The surface this nanobody covers is a largely nonpolar stretch of helix and the strand beside it, with a charged arginine and glutamate at one edge. It belongs to an antibiotic biosynthesis monooxygenase from Gemmatimonas sp.

Target sequence: MSQSATTTPTTTPCLEIAVSDVHTSALDEFPAQQVAVHDALRAVPGFIASERLQGLSTPTLFADYITWASRESAEAAAAQMAVMPVAAGFMASIRTMRTFAHLPVQPSTSGEGGL

Starting nanobody (VHH): QVQLVESGGGLVQAGGSLRLSCAASGNIDNILAAGWYRQTPGSQRELVATIRNKDGSFAGNTNYVDSVKGRFTISGDNAKNTVYLQMSSLKPEDTAVYYCNLFRYDDAIDQYYLYWGQGTQVTVSS

A model of the two together, with the target as the first chain:
């Protein structure tokens, strides 16, 4: 019988990976819109860290890597971000989301001391 | 996989009203949120209104840009897979192309999607 989820549960970090095509008309504004969203996310429960990325050969390609304390916190944040006023410009600038997924970190297969 | 079709735009005099509709078709399970945005030539697309979908109901969390508060209302009808923007007390500065979007989660493949409609023109004459 597996351990109950109600005993001191181990929180598994969850990586949020979003890869987006941005409207060409929004290219000048989008980096600042990205910064504003990432800054607002710092106050959201479960936020750990984030990275902003841009394509080398495809200037309309952008990515957001965000580390969350748990899948639950990542999912709650994603639903809230879609309606946050600070994210309005960011959302308006995205033409398509190529990928947006939450990927819990896999369990370690060897000693945990290396973190 | 999801198609959005806006309708209800047109020419209206200042002070008038319009109701925009955004009908969704395709794989529309697990809608998280919907929104209306607008754009004029030479400008970025801007937020007009958003609404959160919770447990199959467009019930509750709405946001509006300040310039439309008290004049515009976003709502949804899950049975018809349609999001609405009721616009009243229209002003010439409301003239724009209006776009709807949907934010959806597909739990079968663990993926979020953002979909845009093609837009509907609203023109408010003085």
């Amino acid at each position: 019988m597996s351990q109950s989820a109600t005993t001191t549960p181990t929180t598994t970090p969850c990586l949020e990976i979003a890869v987006s095509d941005v409207h060409t008309s929004a290219l000048d504004e989008f980096p600042a819109q990205q910064v504003a969203v990432h800054d607002a996310l710092r106050a959201v429960p479960g936020f750990i860290a984030s990275e902003r990325l841009q394509g080398l050969s495809t200037p309309t390609l952008f990515a957001d890597y965000i580390t969350w304390a748990s899948r639950e916190s990542a999912e709650a944040a994603a639903a809230q971000m879609a309606v946050m006023p600070v994210a309005a410009g960011f959302m308006a600038s995205i033409r398509t989301m190529r990928t947006f997924a939450h990927l819990p970190v896999q369990p370690s297969t060897s000693g945990e001391g290396g973190l | 996989q999801v198609q959005l079709v806006e309708s209800g735009g047109g020419l209206v005099q200042a002070g008038g009203s319009l109701r925009l509709s955004c009908a969704a078709s395709g794989n529309i399970d697990n809608i998280l949120a919907a929104g209306w945005y607008r754009q004029t030539p030479g400008s970025q697309r801007e937020l007009v209104a958003t609404i959160r979908n919770k447990d199959g109901s467009f019930a509750g969390n709405t946001n509006y840009v300040d310039s439309v508060k008290g004049r515009f209302t976003i709502s949804g009808d899950n049975a018809k897979n349609t999001v609405y923007l009721q616009m009243s007390s229209l002003k010439p500065e409301d003239t724009a192309v209006y776009y709807c979007n949907l934010f959806r989660y597909d739990d079968a493949i663990d993926q979020y999607y953002l979909y845009w409609g093609q837009g509907t023109q609203v023109t408010v004459s003085s």

The structures, and every call on whether binding rises, falls or holds steady, come from computation, not measurement. Numbering runs sequentially along each chain, not by an antibody scheme.

At the start, the binder's CDR3 loop lays Phe103, Tyr112 and Leu114 across target Ala78, Ala82, Ile94, Met97, Phe100 and His102, while its Asp110 pairs with target Arg71. The framework also takes part, through Tyr37, Gln44, Leu47, Asn63 and Trp116. Each variant is built on the best design so far and compared with it.

With the starting design as the baseline, p.Thr50Trp lowers predicted affinity. Thr50, in the binder's CDR2, only grazes target Ala82 and Val83. Tryptophan reaches further, lying against Val83, Met84 and Pro85 and hydrogen bonding to the Val83 backbone. The added contacts don't explain a loss, though the big ring may be awkward to fit so close to the helix.

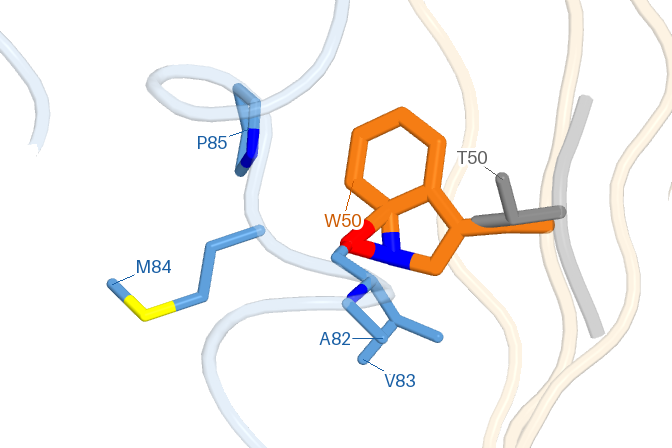
The p.Thr50Trp site, with the old side chain in gray, the new one in orange, and target Ala82, Val83, Met84 and Pro85 in blue. These views use one predicted model apiece and draw its polar contacts as dashes; the description keeps to bonds found in a majority of the models.

In the model, p.Thr50Met makes the binder less sticky toward the target. Threonine's light touch on target Ala82 and Val83 gives way to a complex that cannot be placed reliably. Since both a rigid and a flexible larger residue lose, this position probably prefers something small, and Thr50 stays.

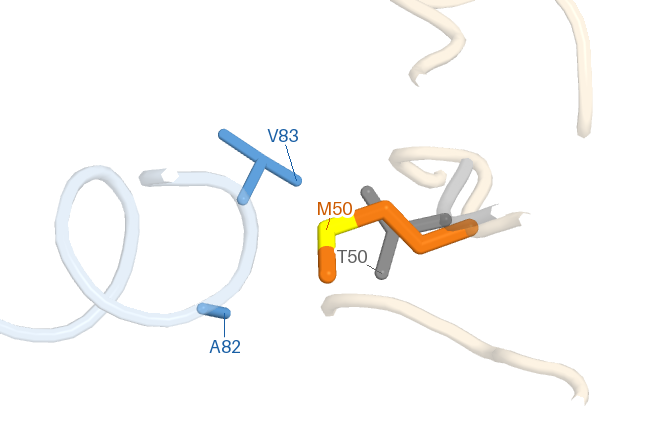
The p.Thr50Met replacement beside target Ala82 and Val83.

Set against the starting design, p.Tyr112Phe is predicted to bind far worse. The binder's Tyr112 rests on target Ala78, Phe100 and His102, pairs backbone to backbone with Phe100, and hydrogen bonds to His102. Phenylalanine lacks only the hydroxyl, yet no trustworthy pose emerges. That suggests the polar tip helps seat the ring.

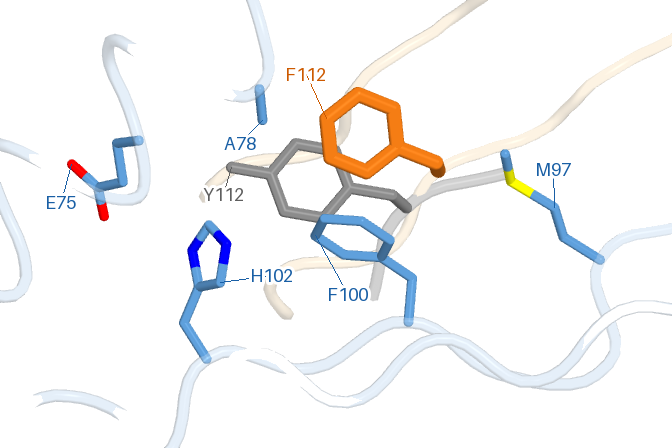
The p.Tyr112Phe site with target Ala78, Phe100 and His102.

In the p.Thr50Met + p.Phe103Trp variant, the binder's modelled hold is far weaker. Its Phe103 normally sits among target Ala82, Met97 and Phe100, and the variant gives no dependable structure to compare. Tryptophan may overfill that space, but Met50 is already unfavourable alone, so the blame can't be assigned cleanly.

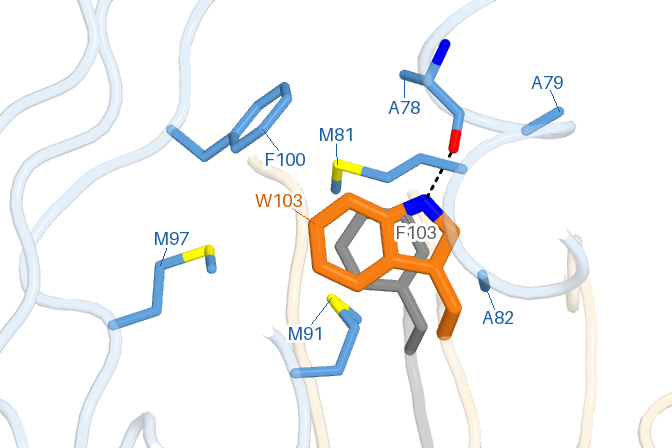
The p.Phe103Trp replacement among target Ala82, Met91, Met97 and Phe100.

With p.Arg52Gln + p.Asp107Arg, interaction with the target is expected to be favoured. Binder Arg52 only skims target Ala79, Gln80 and Val83, whereas glutamine settles against Val83. Binder Asp107 has no stable partner, but arginine lies along target Arg71 and Glu75, forms a salt bridge with Glu75, and hydrogen bonds to Arg71 through its own backbone. The binder's Tyr105 also gains packing and a hydrogen bond with Glu75.

These gains seem to outweigh bringing another positive charge near Arg71, although neither replacement is tested alone. Both carry forward in the new best design so far.

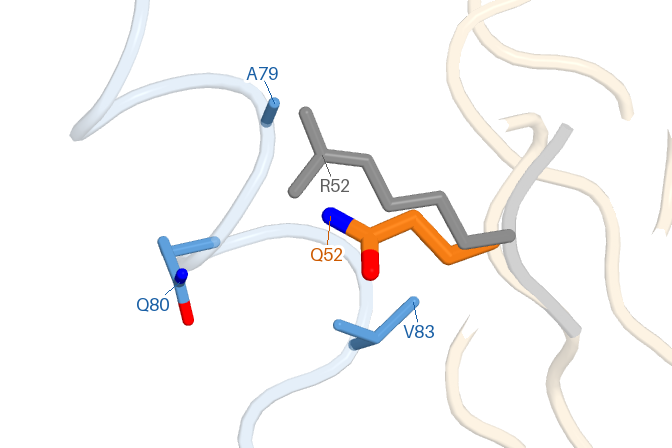
The p.Arg52Gln replacement near target Ala79, Gln80 and Val83.

The p.Tyr105Asp variant performs worse in the prediction than the best design so far. The binder's Tyr105 hydrogen bonds to target Arg71 and Glu75 and leans on the latter, while aspartate keeps no lasting contact. You might expect an acid to pair with Arg71, but it is probably too short, and Glu75 may repel it.

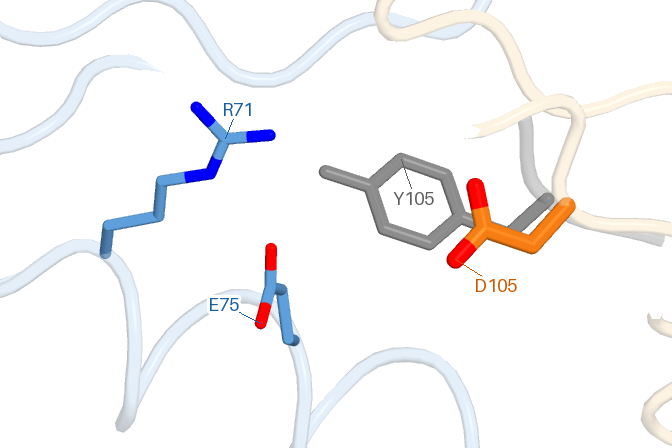
The p.Tyr105Asp site with target Arg71 and Glu75.

Relative to the best design so far, p.Ala33Tyr + p.Gln52Ile lowers computed affinity. In CDR1, Ala33 just brushes target Ala82 and Val83, and tyrosine presses on Ala82. Isoleucine meets Val83 as glutamine did. Elsewhere, binder Thr50 gains a hydrogen bond to the Ala82 backbone, but binder Phe103 loses Ala82 and binder Arg45 loses target Ala92. The new bulk may displace existing packing, though the two replacements can't be separated.

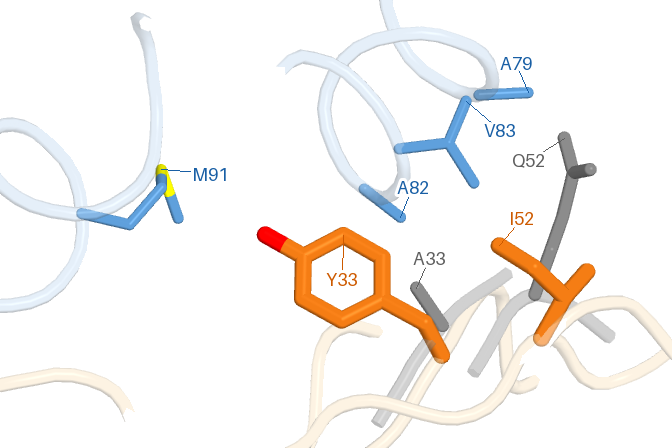
The p.Ala33Tyr + p.Gln52Ile replacements with target Ala79, Ala82, Val83 and Met91.

As modelled, p.Leu114Ile leaves the binder less sticky. Leu114 touches target Met91, Ile94 and Met97, and isoleucine keeps the methionines but misses Ile94. Binder Phe103 also comes off Met97, and binder Trp116 loses its hydrogen bond to the Ile94 backbone. The binder's Tyr37 shifts from target Ala92 to Ala88, and its Leu47 and Thr50 pick up contacts. Moving the branch closer to the backbone apparently changes how the whole hydrophobic cluster sits.

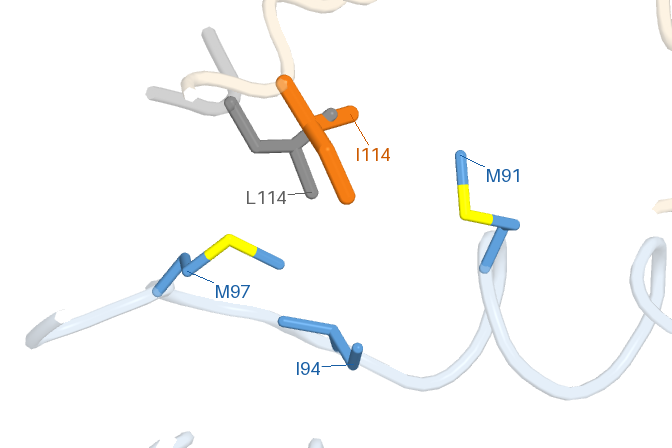
The p.Leu114Ile site with target Met91, Ile94 and Met97.

Compared with the best design so far, p.Arg107Tyr is predicted to bind about equally well. Tyrosine gives up arginine's contacts with target Arg71 and Glu75, and binder Tyr105 lets go of Glu75 too. So the salt bridge may be worth little overall, perhaps because it is exposed to water or offset by repulsion from Arg71. Arg107 stays in the binder.

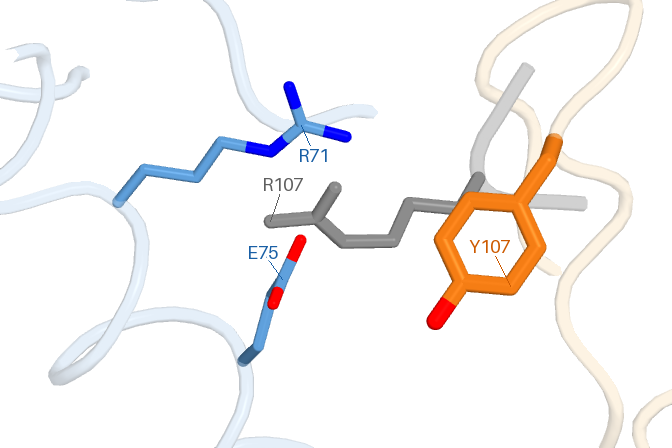
The p.Arg107Tyr replacement with target Arg71 and Glu75.

In the p.Arg107Ser + p.Tyr112Leu variant, the predicted grip on the target is much weaker. No reliable pose shows what becomes of the contacts around target Glu75 and Phe100. Binder position 107 tolerates tyrosine, while 112 does not tolerate even phenylalanine, so the leucine is the likelier cause, although this pair doesn't isolate it.

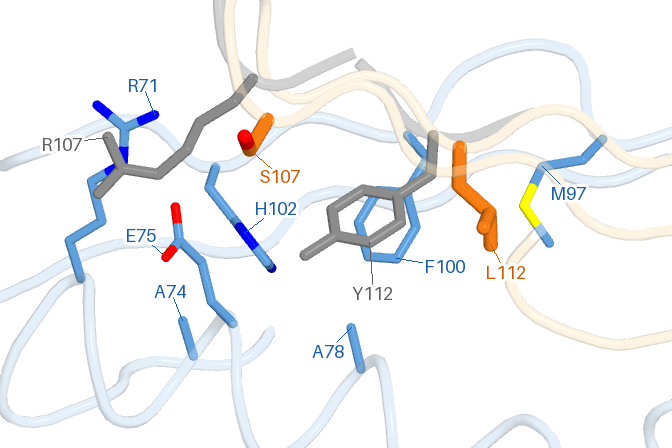
The p.Arg107Ser + p.Tyr112Leu replacements with target Arg71, Glu75, Phe100 and His102.

Under p.Tyr112Ile, binding is expected to be strongly disfavoured. Again the model cannot settle on a placement for the binder. Isoleucine is hydrophobic, but its short, branched shape is presumably a poor substitute for a flat, hydroxyl-tipped ring spanning target Ala78, Phe100 and His102.

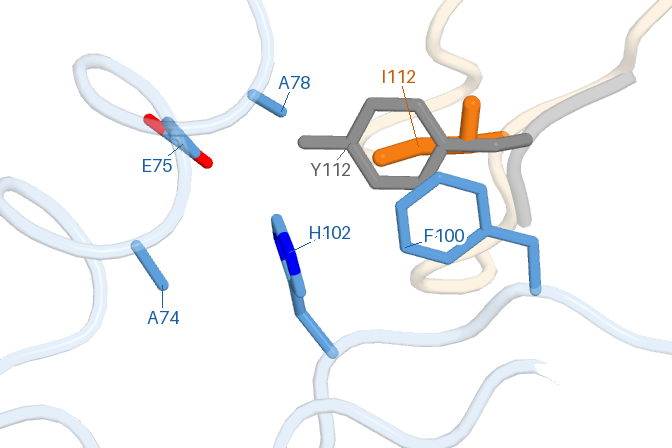
The p.Tyr112Ile site with target Ala78, Phe100 and His102.

The p.Tyr112Asp variant is computed to do worse than the best design so far. Aspartate holds none of tyrosine's contacts. The binder's Tyr105 moves onto target Phe100 and His102, and its Tyr113 onto Phe100, while its Tyr105 and Asp110 lose their bonds to target Arg71 and its Arg45 leaves target Ala92. Neighbouring rings seem to cover the vacated patch, which may be why this loss is milder than the others at position 112.

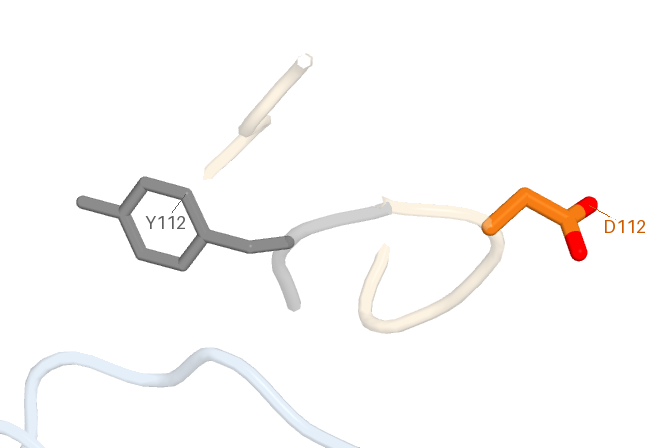
The p.Tyr112Asp site, with the old binder laid onto the new pose and no target residue close enough to draw.

Taking the best design so far as the baseline, p.Phe103Ile + p.Asp110Glu sharply lowers predicted affinity. Isoleucine touches target Met91 in place of Ala82, Met97 and Phe100. Glutamate keeps the salt bridge to target Arg71 and adds packing there. Binder Thr50 gains contact with target Val83, but hydrogen bonds from binder Tyr105 to Arg71 and binder Tyr112 to target His102 disappear. Losing the central ring is a plausible cause, though the longer acid could also shift the loop.

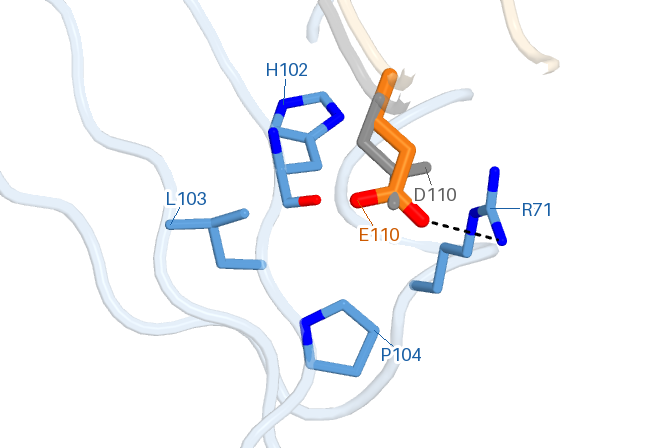
The p.Asp110Glu replacement with target Arg71, His102, Leu103 and Pro104.

In the model, p.Asp110Glu + p.Tyr112Val makes the binder far less sticky. With no credible pose, the fate of the salt bridge to target Arg71 is unknown. Valine is too small to cover what tyrosine did, which fits the other results at binder position 112, but the glutamate may contribute.

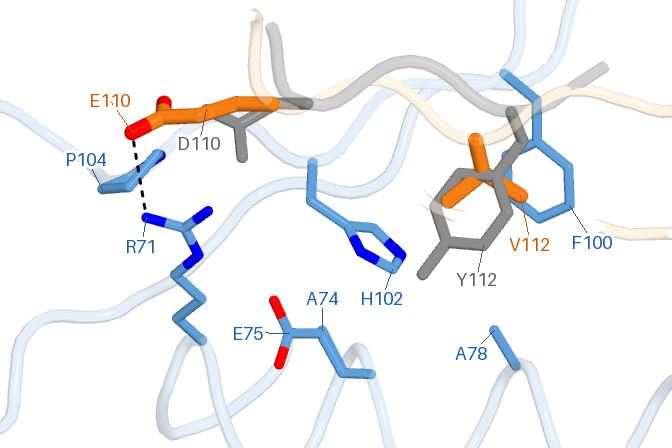
The p.Asp110Glu + p.Tyr112Val replacements with target Arg71, Ala78, Phe100 and His102.

Judged against the best design so far, p.Ile109Leu has better predicted binding. Neither side chain makes a persistent contact with the target, and the only other change is that binder Tyr105 stops packing against target Glu75. The contacts don't explain this gain, and an effect on the shape of CDR3 is only a guess. Leu109 carries forward.

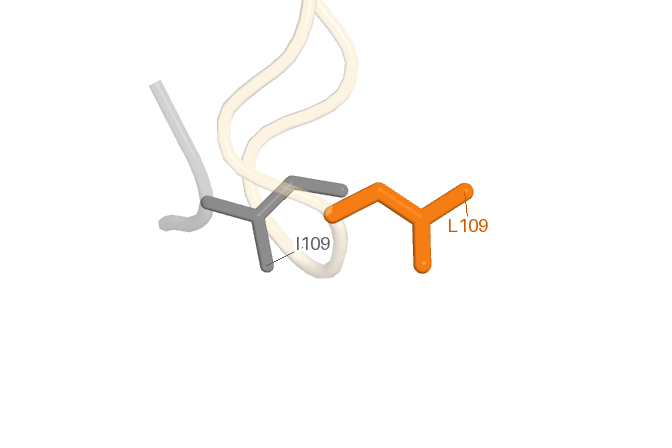
The p.Ile109Leu site, with no target residue near enough to draw.

In the p.Gln111Tyr variant, the computed hold is far weaker. The binder's Gln111 lies against target Thr99 and hydrogen bonds to it. Tyrosine keeps the packing but bonds to the backbone of target Arg98 instead. The original bond may matter, or the ring may strain the loop right beside the sensitive Tyr112.

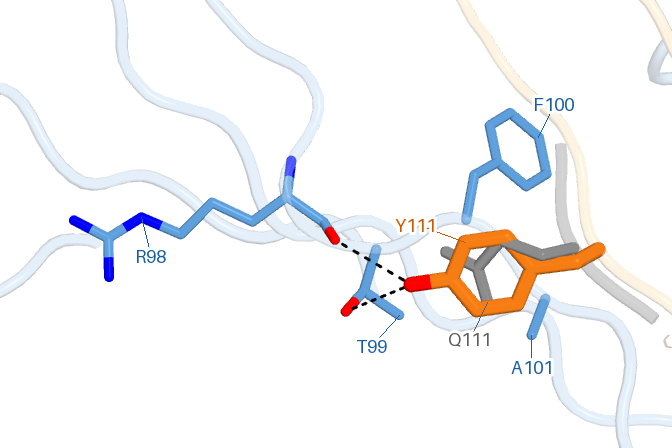
The p.Gln111Tyr replacement along target Arg98, Thr99, Phe100 and Ala101.

With p.Ala33Met, the interaction is predicted to be heavily disfavoured. Methionine turns alanine's glancing touch into real packing on target Ala82, and binder Gln39 gains a hydrogen bond to target Ser25. However, binder Asn63 comes away from target Pro85 and binder Leu114 from target Met91. As in the variant carrying tyrosine here, extra bulk appears to nudge the binder off contacts it already has.

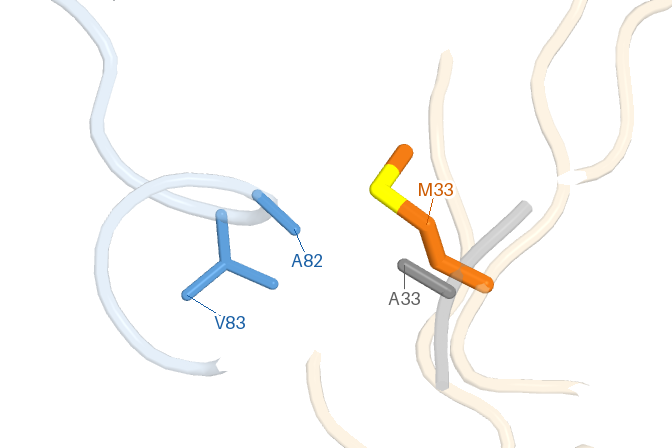
The p.Ala33Met site with target Ala82 and Val83.

The p.Tyr105Lys variant performs better in the prediction than the best design so far. At this stage the binder's Tyr105 only hydrogen bonds to target Arg71, and lysine trades that for a salt bridge with target Glu75. Like charges do end up close, binder Lys105 to Arg71 and binder Asp110 to Glu75, but the attractive pairings seem to prevail. Together with the loss for aspartate, this suggests that position 105 benefits from reach and positive charge. Lys105 is kept.

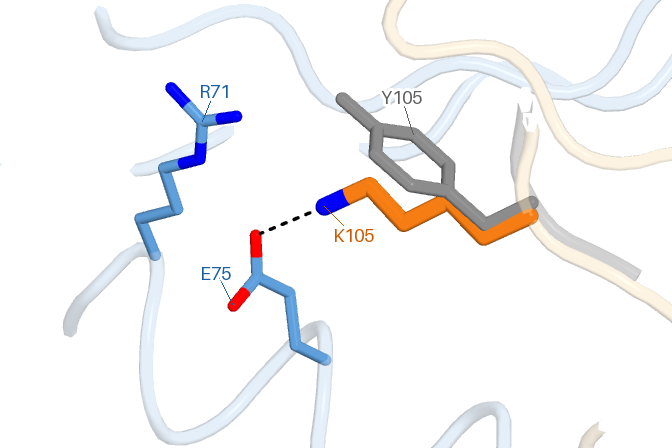
The p.Tyr105Lys replacement with target Arg71 and Glu75.

The best design overall is p.Arg52Gln + p.Tyr105Lys + p.Asp107Arg + p.Ile109Leu. It is predicted to bind far better than the starting nanobody, and its interface is modelled with confidence.

Final sequence: QVQLVESGGGLVQAGGSLRLSCAASGNIDNILAAGWYRQTPGSQRELVATIQNKDGSFAGNTNYVDSVKGRFTISGDNAKNTVYLQMSSLKPEDTAVYYCNLFRKDRALDQYYLYWGQGTQVTVSS

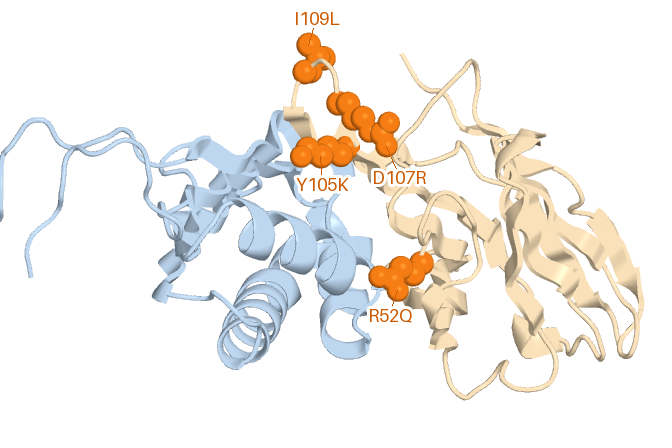
The whole final complex, with the target in pale blue, the binder in pale orange, and side chains that differ from the start as orange spheres.

For this target, the predictions favour a closely fitted core on CDR3: Phe103 against target Ala82, Met97 and Phe100, Leu114 against target Met91, Ile94 and Met97, and Tyr112 against target Ala78, Phe100 and His102, with its backbone paired to the strand. Next door, they favour Gln111 hydrogen bonded to target Thr99. The framework's Tyr37, Gln44, Leu47, Asn63 and Trp116 complete the footprint, though none is varied here.

At the charged edge, they favour complementary partners, with binder Asp110 facing target Arg71 and binder Lys105 facing target Glu75. Binder Gln52, resting on target Val83, is favoured together with Arg107, but position 107 also accepts tyrosine and has no steady contact in the final model. Leucine is preferred to isoleucine at 109 for no visible reason.

On the binder, the predictions argue against larger residues at 33 and 50, aspartate at 105, tyrosine at 111, and every replacement tried at 112. Changes at 103 also fare badly, though only tested in pairs. In the core, avoid assuming that a similar residue will do, since even removing a hydroxyl or moving a methyl branch weakens predicted binding.